# Tuning a minibinder against a BFN domain-containing protein

The target, a BFN domain-containing protein: MDHEAEIRGIGISWCESGMATPVVLLTAKDRYVPIFISPDQAQSIQFELQGERSTRPLTHDLLLEIITELGGALDKIIVDDLSGGTFYAKIHLQRYIDGNSHPFAFDARPSDAIALAVRADCPILLSESVLDAAGQSIGDFILQEFGSTGWE

The starting minibinder, 89 residues long: MSEEELDDRVAEIMAQVRLALKKNVFLEIKFPLENKELGEKLIEAAGDDEEIKAKVKQGYEVILAIVEEKEEDGKRRRYVALLARKLKQ

Structure prediction before any mutation:
Amino acid sequence: MDHEAEIRGIGISWCESGMATPVVLLTAKDRYVPIFISPDQAQSIQFELQGERSTRPLTHDLLLEIITELGGALDKIIVDDLSGGTFYAKIHLQRYIDGNSHPFAFDARPSDAIALAVRADCPILLSESVLDAAGQSIGDFILQEFGSTGWE
Amino acid sequence: MSEEELDDRVAEIMAQVRLALKKNVFLEIKFPLENKELGEKLIEAAGDDEEIKAKVKQGYEVILAIVEEKEEDGKRRRYVALLARKLKQ
């Protein structure tokens, strides 16, 4: 079963290699899933989330414009597989031709799918298999306000 | 915020991050995101931090992220979140 997710935030992950890797945090069912992304994709997602806009279109803006001009509308995106440490996603859209709706699903990197979903304001989903494999309980984290007594 | 005040706030936050990591306590640290420079300085400081490096060498994945929450008043606030877990072997 697929679960509706929200973007909690964007950050940096450090791992055994010592390489800092950009990450987007998705949350669903009181769990979070860190999904690794490229630096360019982190910037694109962050610009849209912050409400800041480039003076020229980003690649994801152009892609959404092309989809729309060809009669398409995004339904949802799903992060639906994790294999070999790599997340996979699908973009689901409908294309309307002569009053008829035709469904399409495209394989995509999660970063590209998420960037489109944020722009189109369509649902972002996590499959149950991804949530089971990579989900972490939010209850393992304690929120603390900077400069307050609310920490520890 | 002056450069000096930013450096003091970064040092304070990083001290709390290091303490949490030493205790193996998973925490989200919150601060108002009214200053992008503070967030940038924190990420830079975390990249050079010896306790984070030590935890990574022990097999931990450490994440430092800017997160957003919707408050009861309808406003969205941004926070710094520390997430750490030991990767399974």

The binder starts out gripping two stretches of the target. Its second strand pairs backbone to backbone with target R8 to W14, while its first strand and the preceding loop follow target F141 to E145. Its first helix meets target W151.

None of these binders has been made or tested, so every structure and outcome is a computed prediction. Each round applies several swaps to the reference, the best design so far. Target residues are labelled as such, and all others are the binder's.

## 1. Positions 16, 47, 65 and 78

Problem: What comes of Q to H at position 16, G to P at 47, A to M at 65 and R to K at 78?

Solution: The variant is expected to be a weaker binder, so the start remains the reference. M65 packs against target L25 and P47 against target W14. But H16 trades a hydrogen bond to target W151 for contact with target F146, and F26 loses its backbone bond to target I142. Proline may also strain the second helix.

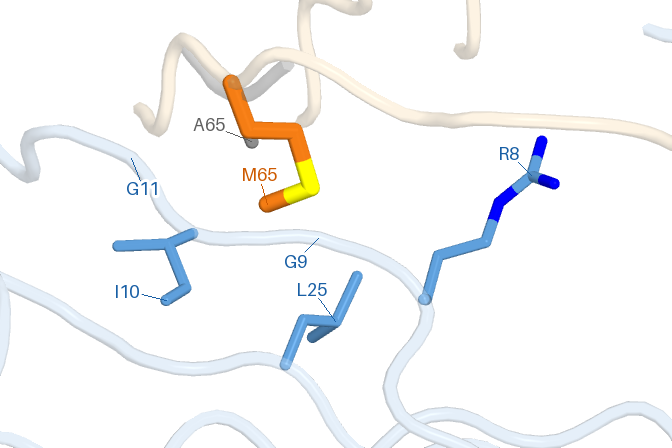
A to M at position 65 near target G9, G11 and L25, with the old side chain gray, the new one orange and target residues blue. Throughout, dashed lines are the polar contacts of just the one model drawn; the text goes by what most predictions agree on, which may be fewer bonds.

## 2. Positions 29, 65, 66 and 68

Problem: How about I to V at position 29, A to F at 65, I to L at 66 and E to M at 68?

Solution: We expect a weaker binder and keep the reference. V29 leaves target W151 for target Q144. L66 keeps its backbone bond to target I10, but M68 loses the one to target R8. The large F65 ring presses against target R8, G9, G11 and L25, possibly crowding the paired strands.

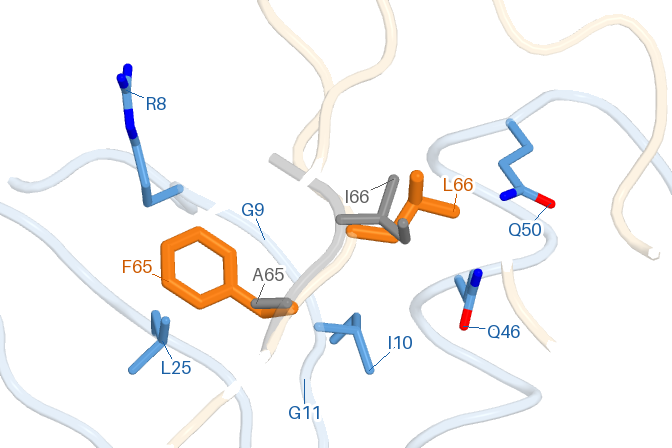
A to F at position 65 and I to L at 66, with target G9, I10, G11 and L25.

## 3. Positions 12, 28 and 29

Problem: What follows from E to A at position 12, E to P at 28 and I to V at 29?

Solution: Predicted binding is about the same, and the reference stays. P28 has neither a charge nor a backbone NH, and both the salt bridge to target R8 and the backbone bond to target Q144 disappear. In a shifted pose, V29 settles against target L143 and F146, which may compensate.

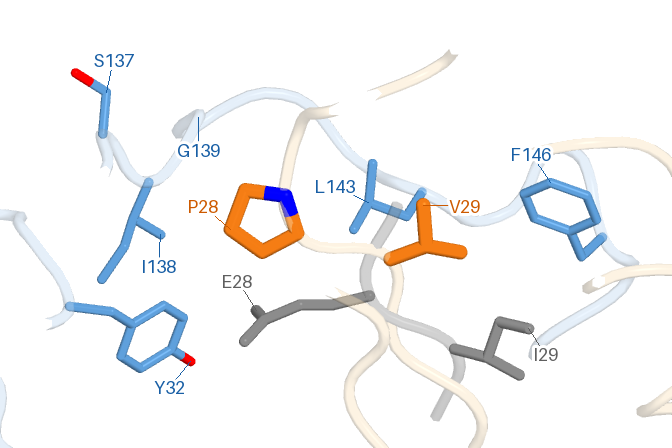
E to P at position 28 and I to V at 29 near target L143 and F146, with the old binder overlaid on the new pose.

## 4. Positions 9, 36, 69 and 78

Problem: What happens with R to Q at position 9, K to L at 36, E to S at 69 and R to E at 78?

Solution: This is expected to be an equally good binder, and it does not replace the reference. The salt bridges from K36 to target E52 and from E69 to target R8 vanish, while E78 hydrogen-bonds to target Q50. Those charge pairs seem dispensable, perhaps because water competes for them.

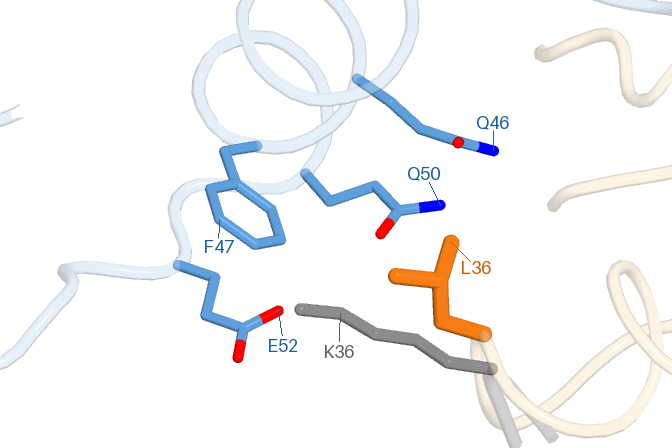
K to L at position 36 near target Q50 and E52, with the old binder overlaid on the new pose.

## 5. Positions 28, 62 and 85

Problem: Where do E to M at position 28, V to F at 62 and R to F at 85 lead?

Solution: They give what is expected to be a weaker binder, and are dropped. M28 gains packing on target Y32, F62 on target W14 and F85 on target F141. However, the pose moves, the salt bridge at position 28 goes, and I29 leaves target W151. Extra hydrophobic contact alone does not seem to be enough.

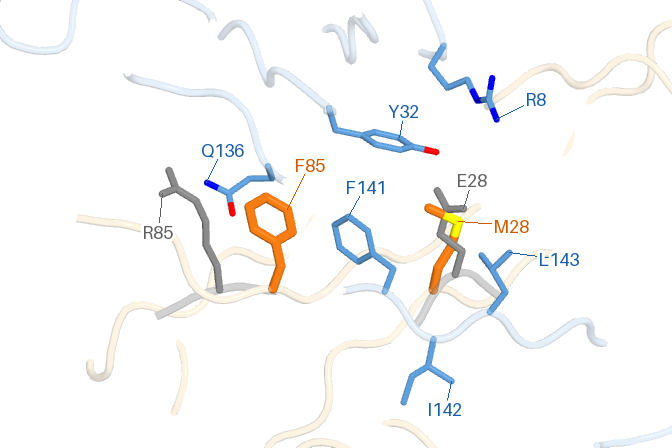
E to M at position 28 and R to F at 85, with target R8, Y32, Q136 and F141.

## 6. Positions 12, 28, 29 and 64

Problem: What about E to R at position 12, E to K at 28, I to V at 29 and L to R at 64?

Solution: A much weaker binder is expected, so the reference stands. With no reliable pose, we can only reason from the old contacts. K28 would put a positive charge near target R8, and R64 would put one where leucine lay against the ring of target W14.

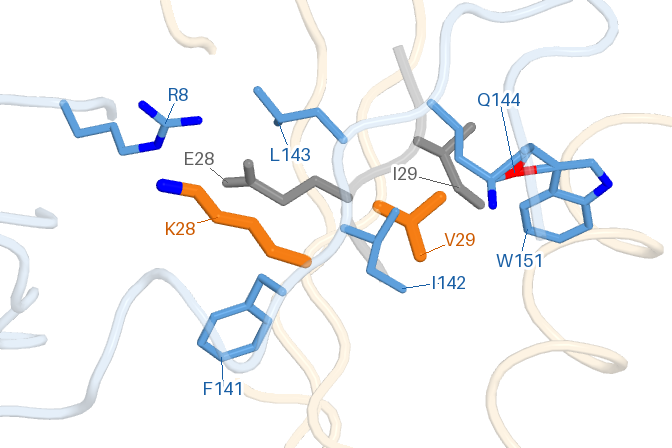
E to K at position 28 and I to V at 29, overlaid on the earlier pose near target R8, L143 and W151.

## 7. Positions 47, 61 and 78

Problem: How does the design take G to L at position 47, E to Y at 61 and R to L at 78?

Solution: It is expected to be a weaker binder, and the swaps are discarded. L47 reaches target W14, and Y61 replaces a hydrogen bond to target S13 with packing on target S13 and F36. The cost may lie elsewhere: F26 loses its backbone bond to target I142, and L83 leaves target Y32.

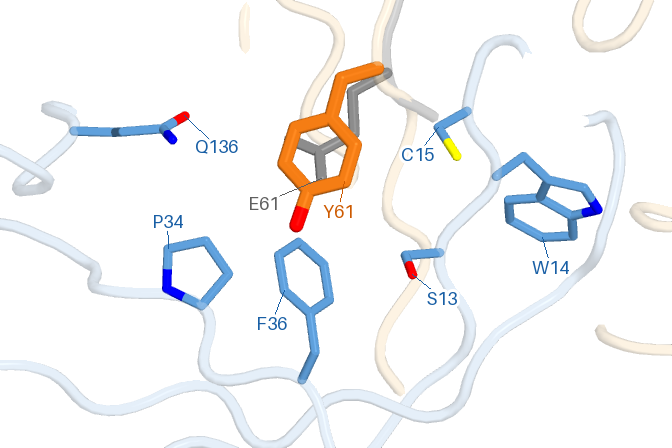
E to Y at position 61, with target S13, P34 and F36.

## 8. Positions 9, 28 and 67

Problem: What results from R to L at position 9, E to A at 28 and V to K at 67?

Solution: The reference holds, as this is expected to be a far weaker binder. The model cannot place it with confidence. Removing E28's negative charge while adding K67's positive one, both near target R8, may be a poor combination.

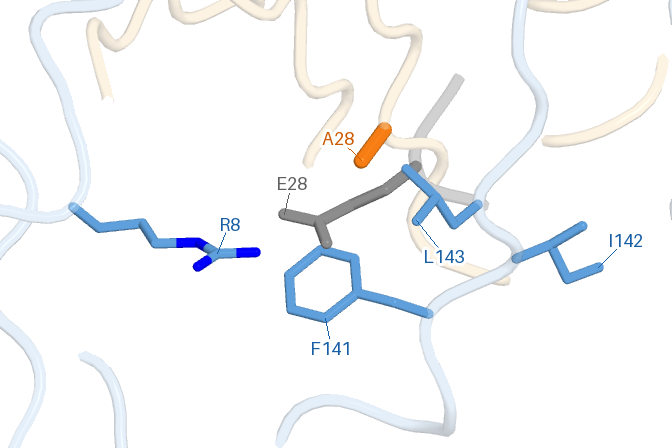
E to A at position 28, with target R8, F141 and L143.

## 9. Positions 26, 61, 67 and 78

Problem: What is the effect of F to N at position 26, E to Q at 61, V to K at 67 and R to Y at 78?

Solution: The result is expected to be a stronger binder and becomes the reference. N26 preserves the contact with target F141 and the backbone bond to target I142, so a ring seems unnecessary there. K67 hydrogen-bonds to the backbone of target I7, suggesting that lysine alone does not explain round 8. Q61 and Y78 lose their predecessors' grip, but the pose shifts, bringing P32 onto target F146 and G147.

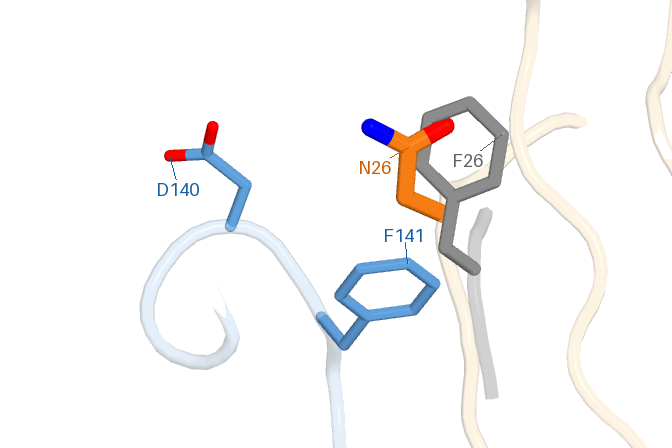
F to N at position 26, beside target D140 and F141.

## 10. Positions 28, 64 and 68

Problem: What comes of E to R at position 28, L to H at 64 and E to D at 68?

Solution: We expect a much weaker binder and stay with the round 9 design. No dependable pose emerges. In the reference, E28 pairs with target R8 and hydrogen-bonds to target Y32, a setting that probably disfavors arginine. H64 also puts a polar group where leucine meets target W14.

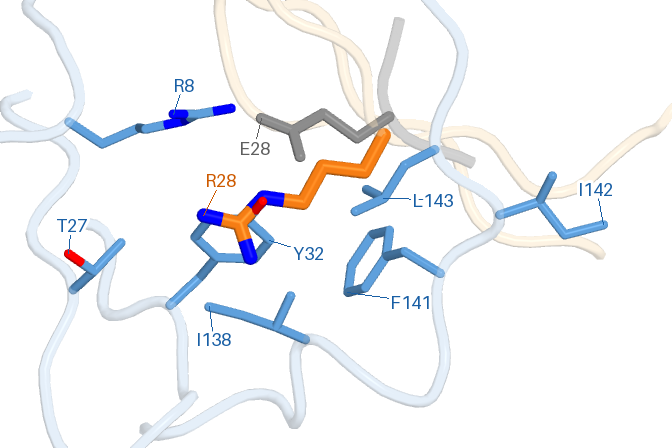
E to R at position 28, overlaid on the earlier pose near target R8, Y32 and L143.

## 11. Positions 23, 67, 68 and 69

Problem: How about K to Y at position 23, K to E at 67, E to L at 68 and E to N at 69?

Solution: This set is expected to make a weaker binder and is not kept. E67 forms a salt bridge with target R8, and L68 packs on target Q50. Yet position 67 gives up its hydrogen bond to target I7 and its packing on target I7 and G9, which may outweigh the new charge pair.

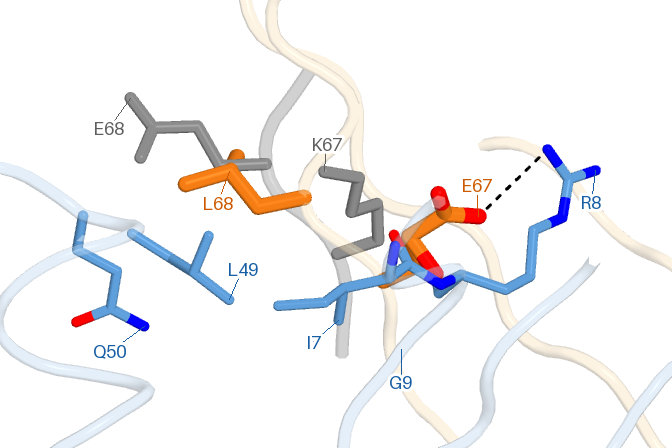
K to E at position 67 and E to L at 68, with target I7, R8, G9 and Q50.

## 12. Positions 31, 46, 52 and 79

Problem: What follows from F to Y at position 31, A to Q at 46, I to L at 52 and Y to R at 79?

Solution: A far weaker binder is expected, leaving the reference in place. The variant has no trustworthy pose. In the reference, F31 packs on target F146, while A46 and I52 flank target W14. Adding polar groups or changing shape at these aromatic contacts could spoil the fit.

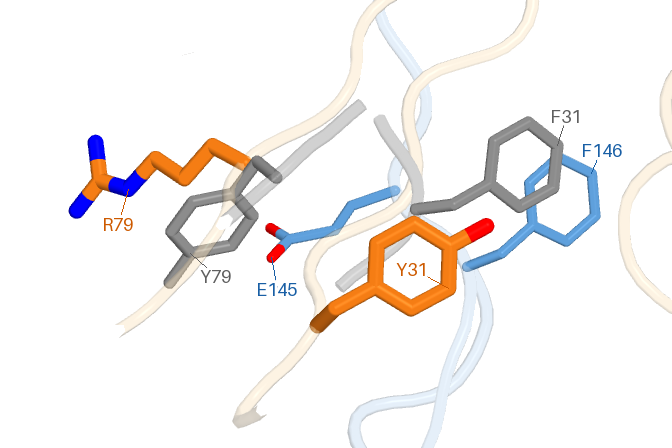
F to Y at position 31 and Y to R at 79, overlaid on the earlier pose with target E145 and F146.

## 13. Positions 62, 66 and 79

Problem: What happens with V to I at position 62, I to L at 66 and Y to T at 79?

Solution: The design is expected to be a stronger binder and takes over as the reference. I62 still packs on target W14 and adds a hydrogen bond between its backbone and target S13. L66 stays paired with target I10, and T79 makes no lasting contact. Some packing is lost, including L64's on target W14, so the contacts explain the gain only partly.

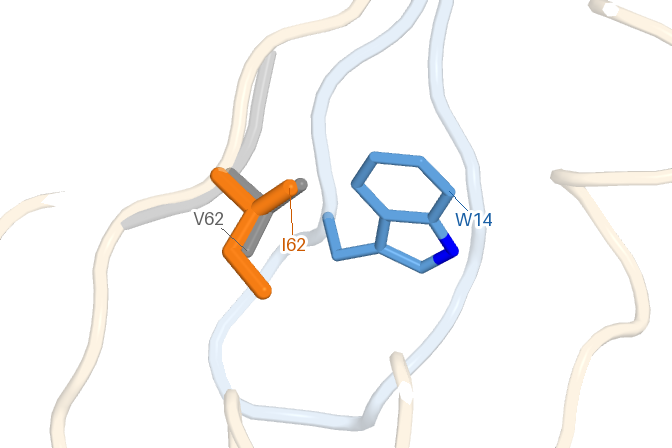
V to I at position 62, beside target W14.

## 14. Positions 23, 61 and 64

Problem: Where do K to L at position 23, Q to A at 61 and L to E at 64 lead?

Solution: The expected result is a much weaker binder, and the reference is unchanged. No convincing pose is found. K23 and Q61 only graze the target, whereas L64 pairs with the backbone of target I12. Every polar replacement at 64 has accompanied a steep predicted drop, which makes it the likeliest cause, though it never changes alone.

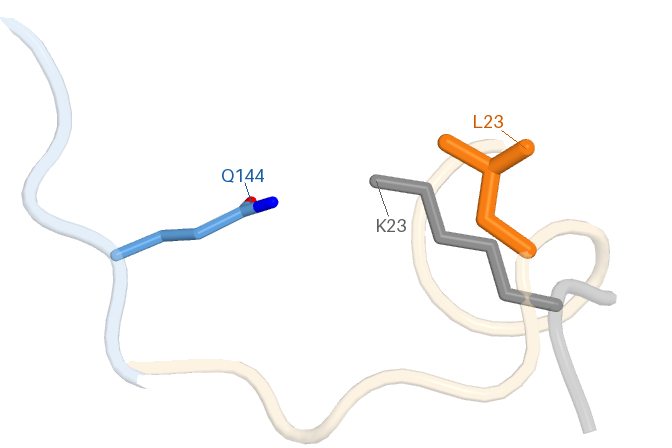
K to L at position 23, overlaid on the earlier pose near target Q144.

## 15. Positions 16, 30 and 81

Problem: What about Q to H at position 16, K to I at 30 and A to Y at 81?

Solution: We expect a stronger binder, and it becomes the reference. K30 sat near the like charge of target R8. I30 removes that likely repulsion and packs on target L143, while keeping the backbone bonds to target Q144 and F146. Y81 lies against target R8, although E28's salt bridge there is lost. H16, also tried in round 1, now packs on target W151.

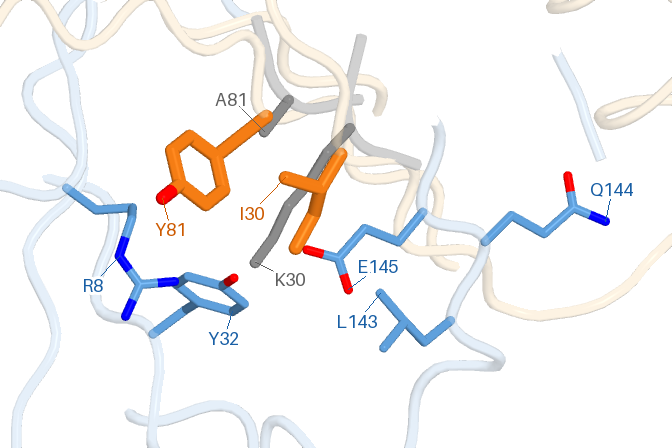
K to I at position 30 and A to Y at 81, with target R8, L143 and Q144.

## 16. Positions 28, 31 and 39

Problem: How does the design take E to L at position 28, F to E at 31 and G to Y at 39?

Solution: It is expected to be a weaker binder, so the reference stays. L28 cannot make glutamate's hydrogen bond to target Y32, and E31 gives up the ring's packing on target F146 and W151. As the pose shifts, N26, L28 and I30 lose backbone bonds to target I142 or Q144, suggesting that the strand pairing frays.

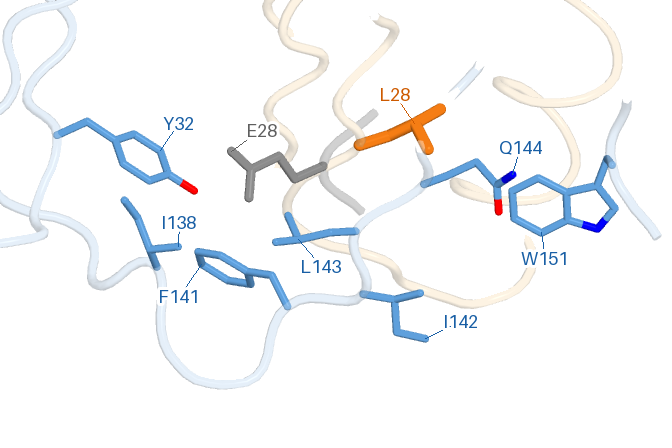
E to L at position 28, with target Y32, I142, L143 and Q144.

## 17. Positions 31, 34 and 43

Problem: What results from F to E at position 31, E to D at 34 and I to A at 43?

Solution: This is expected to be a far weaker binder and is set aside. E31 again loses the aromatic packing, and the short A43 hardly reaches target I12, where isoleucine packed on both target I12 and W14. D34 stays clear of the target. Weakening both hydrophobic patches together plausibly explains the size of the drop.

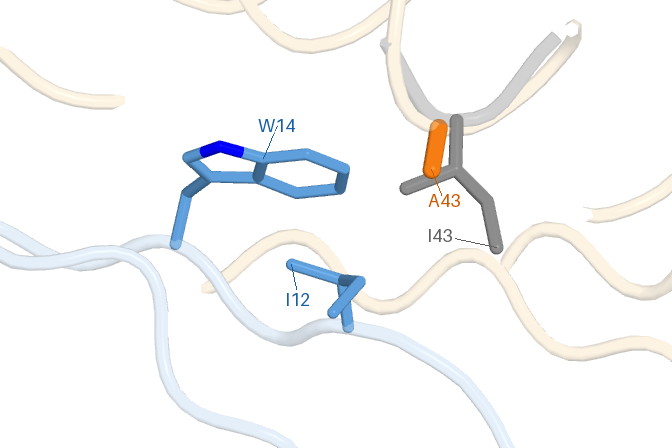
I to A at position 43, with target I12 and W14.

## What this target wants

The best design comes from round 15 and carries the swaps of rounds 9, 13 and 15. It is expected to be a much stronger binder than the start, and its interface is modelled with confidence.

The final sequence: MSEEELDDRVAEIMAHVRLALKKNVNLEIIFPLENKELGEKLIEAAGDDEEIKAKVKQGYQIILALKEEKEEDGKRRYTVYLLARKLKQ

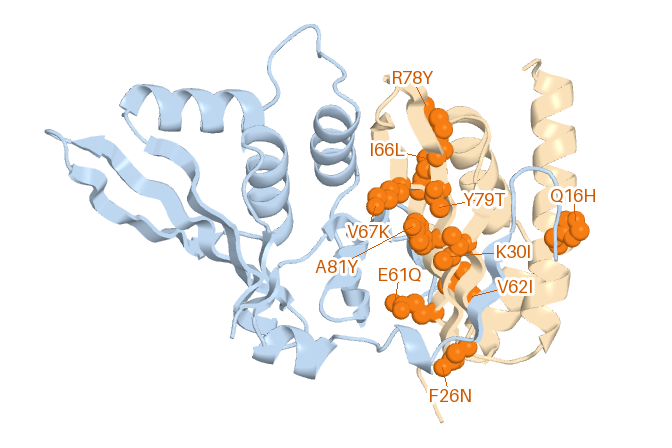
The final complex, with the target pale blue, the binder pale orange and side chains that differ from the start as orange spheres.

Since swaps always come in groups, lessons about single positions are inferences. The predictions favor keeping both strand pairings: binder positions 26, 28 and 30 along target I142 to F146, and 62, 64 and 66 along target I10 to W14.

They also favor hydrophobic side chains around the target's rings. I43, A46, V56, I62 and L64 surround target W14, F31 meets target F146 and W151, and L83 packs on target L25, Y32 and F141. Near target R8, the preferred combination is E28, a neutral I30, and K67 and Y81 packing against the arginine. Salt bridges from positions 36 and 69 appear optional.

The predictions argue against polar or charged residues at 31 and 64, a positive charge at 28, a small side chain at 43 and bulk at 65, and against extra packing gained at the expense of backbone pairing.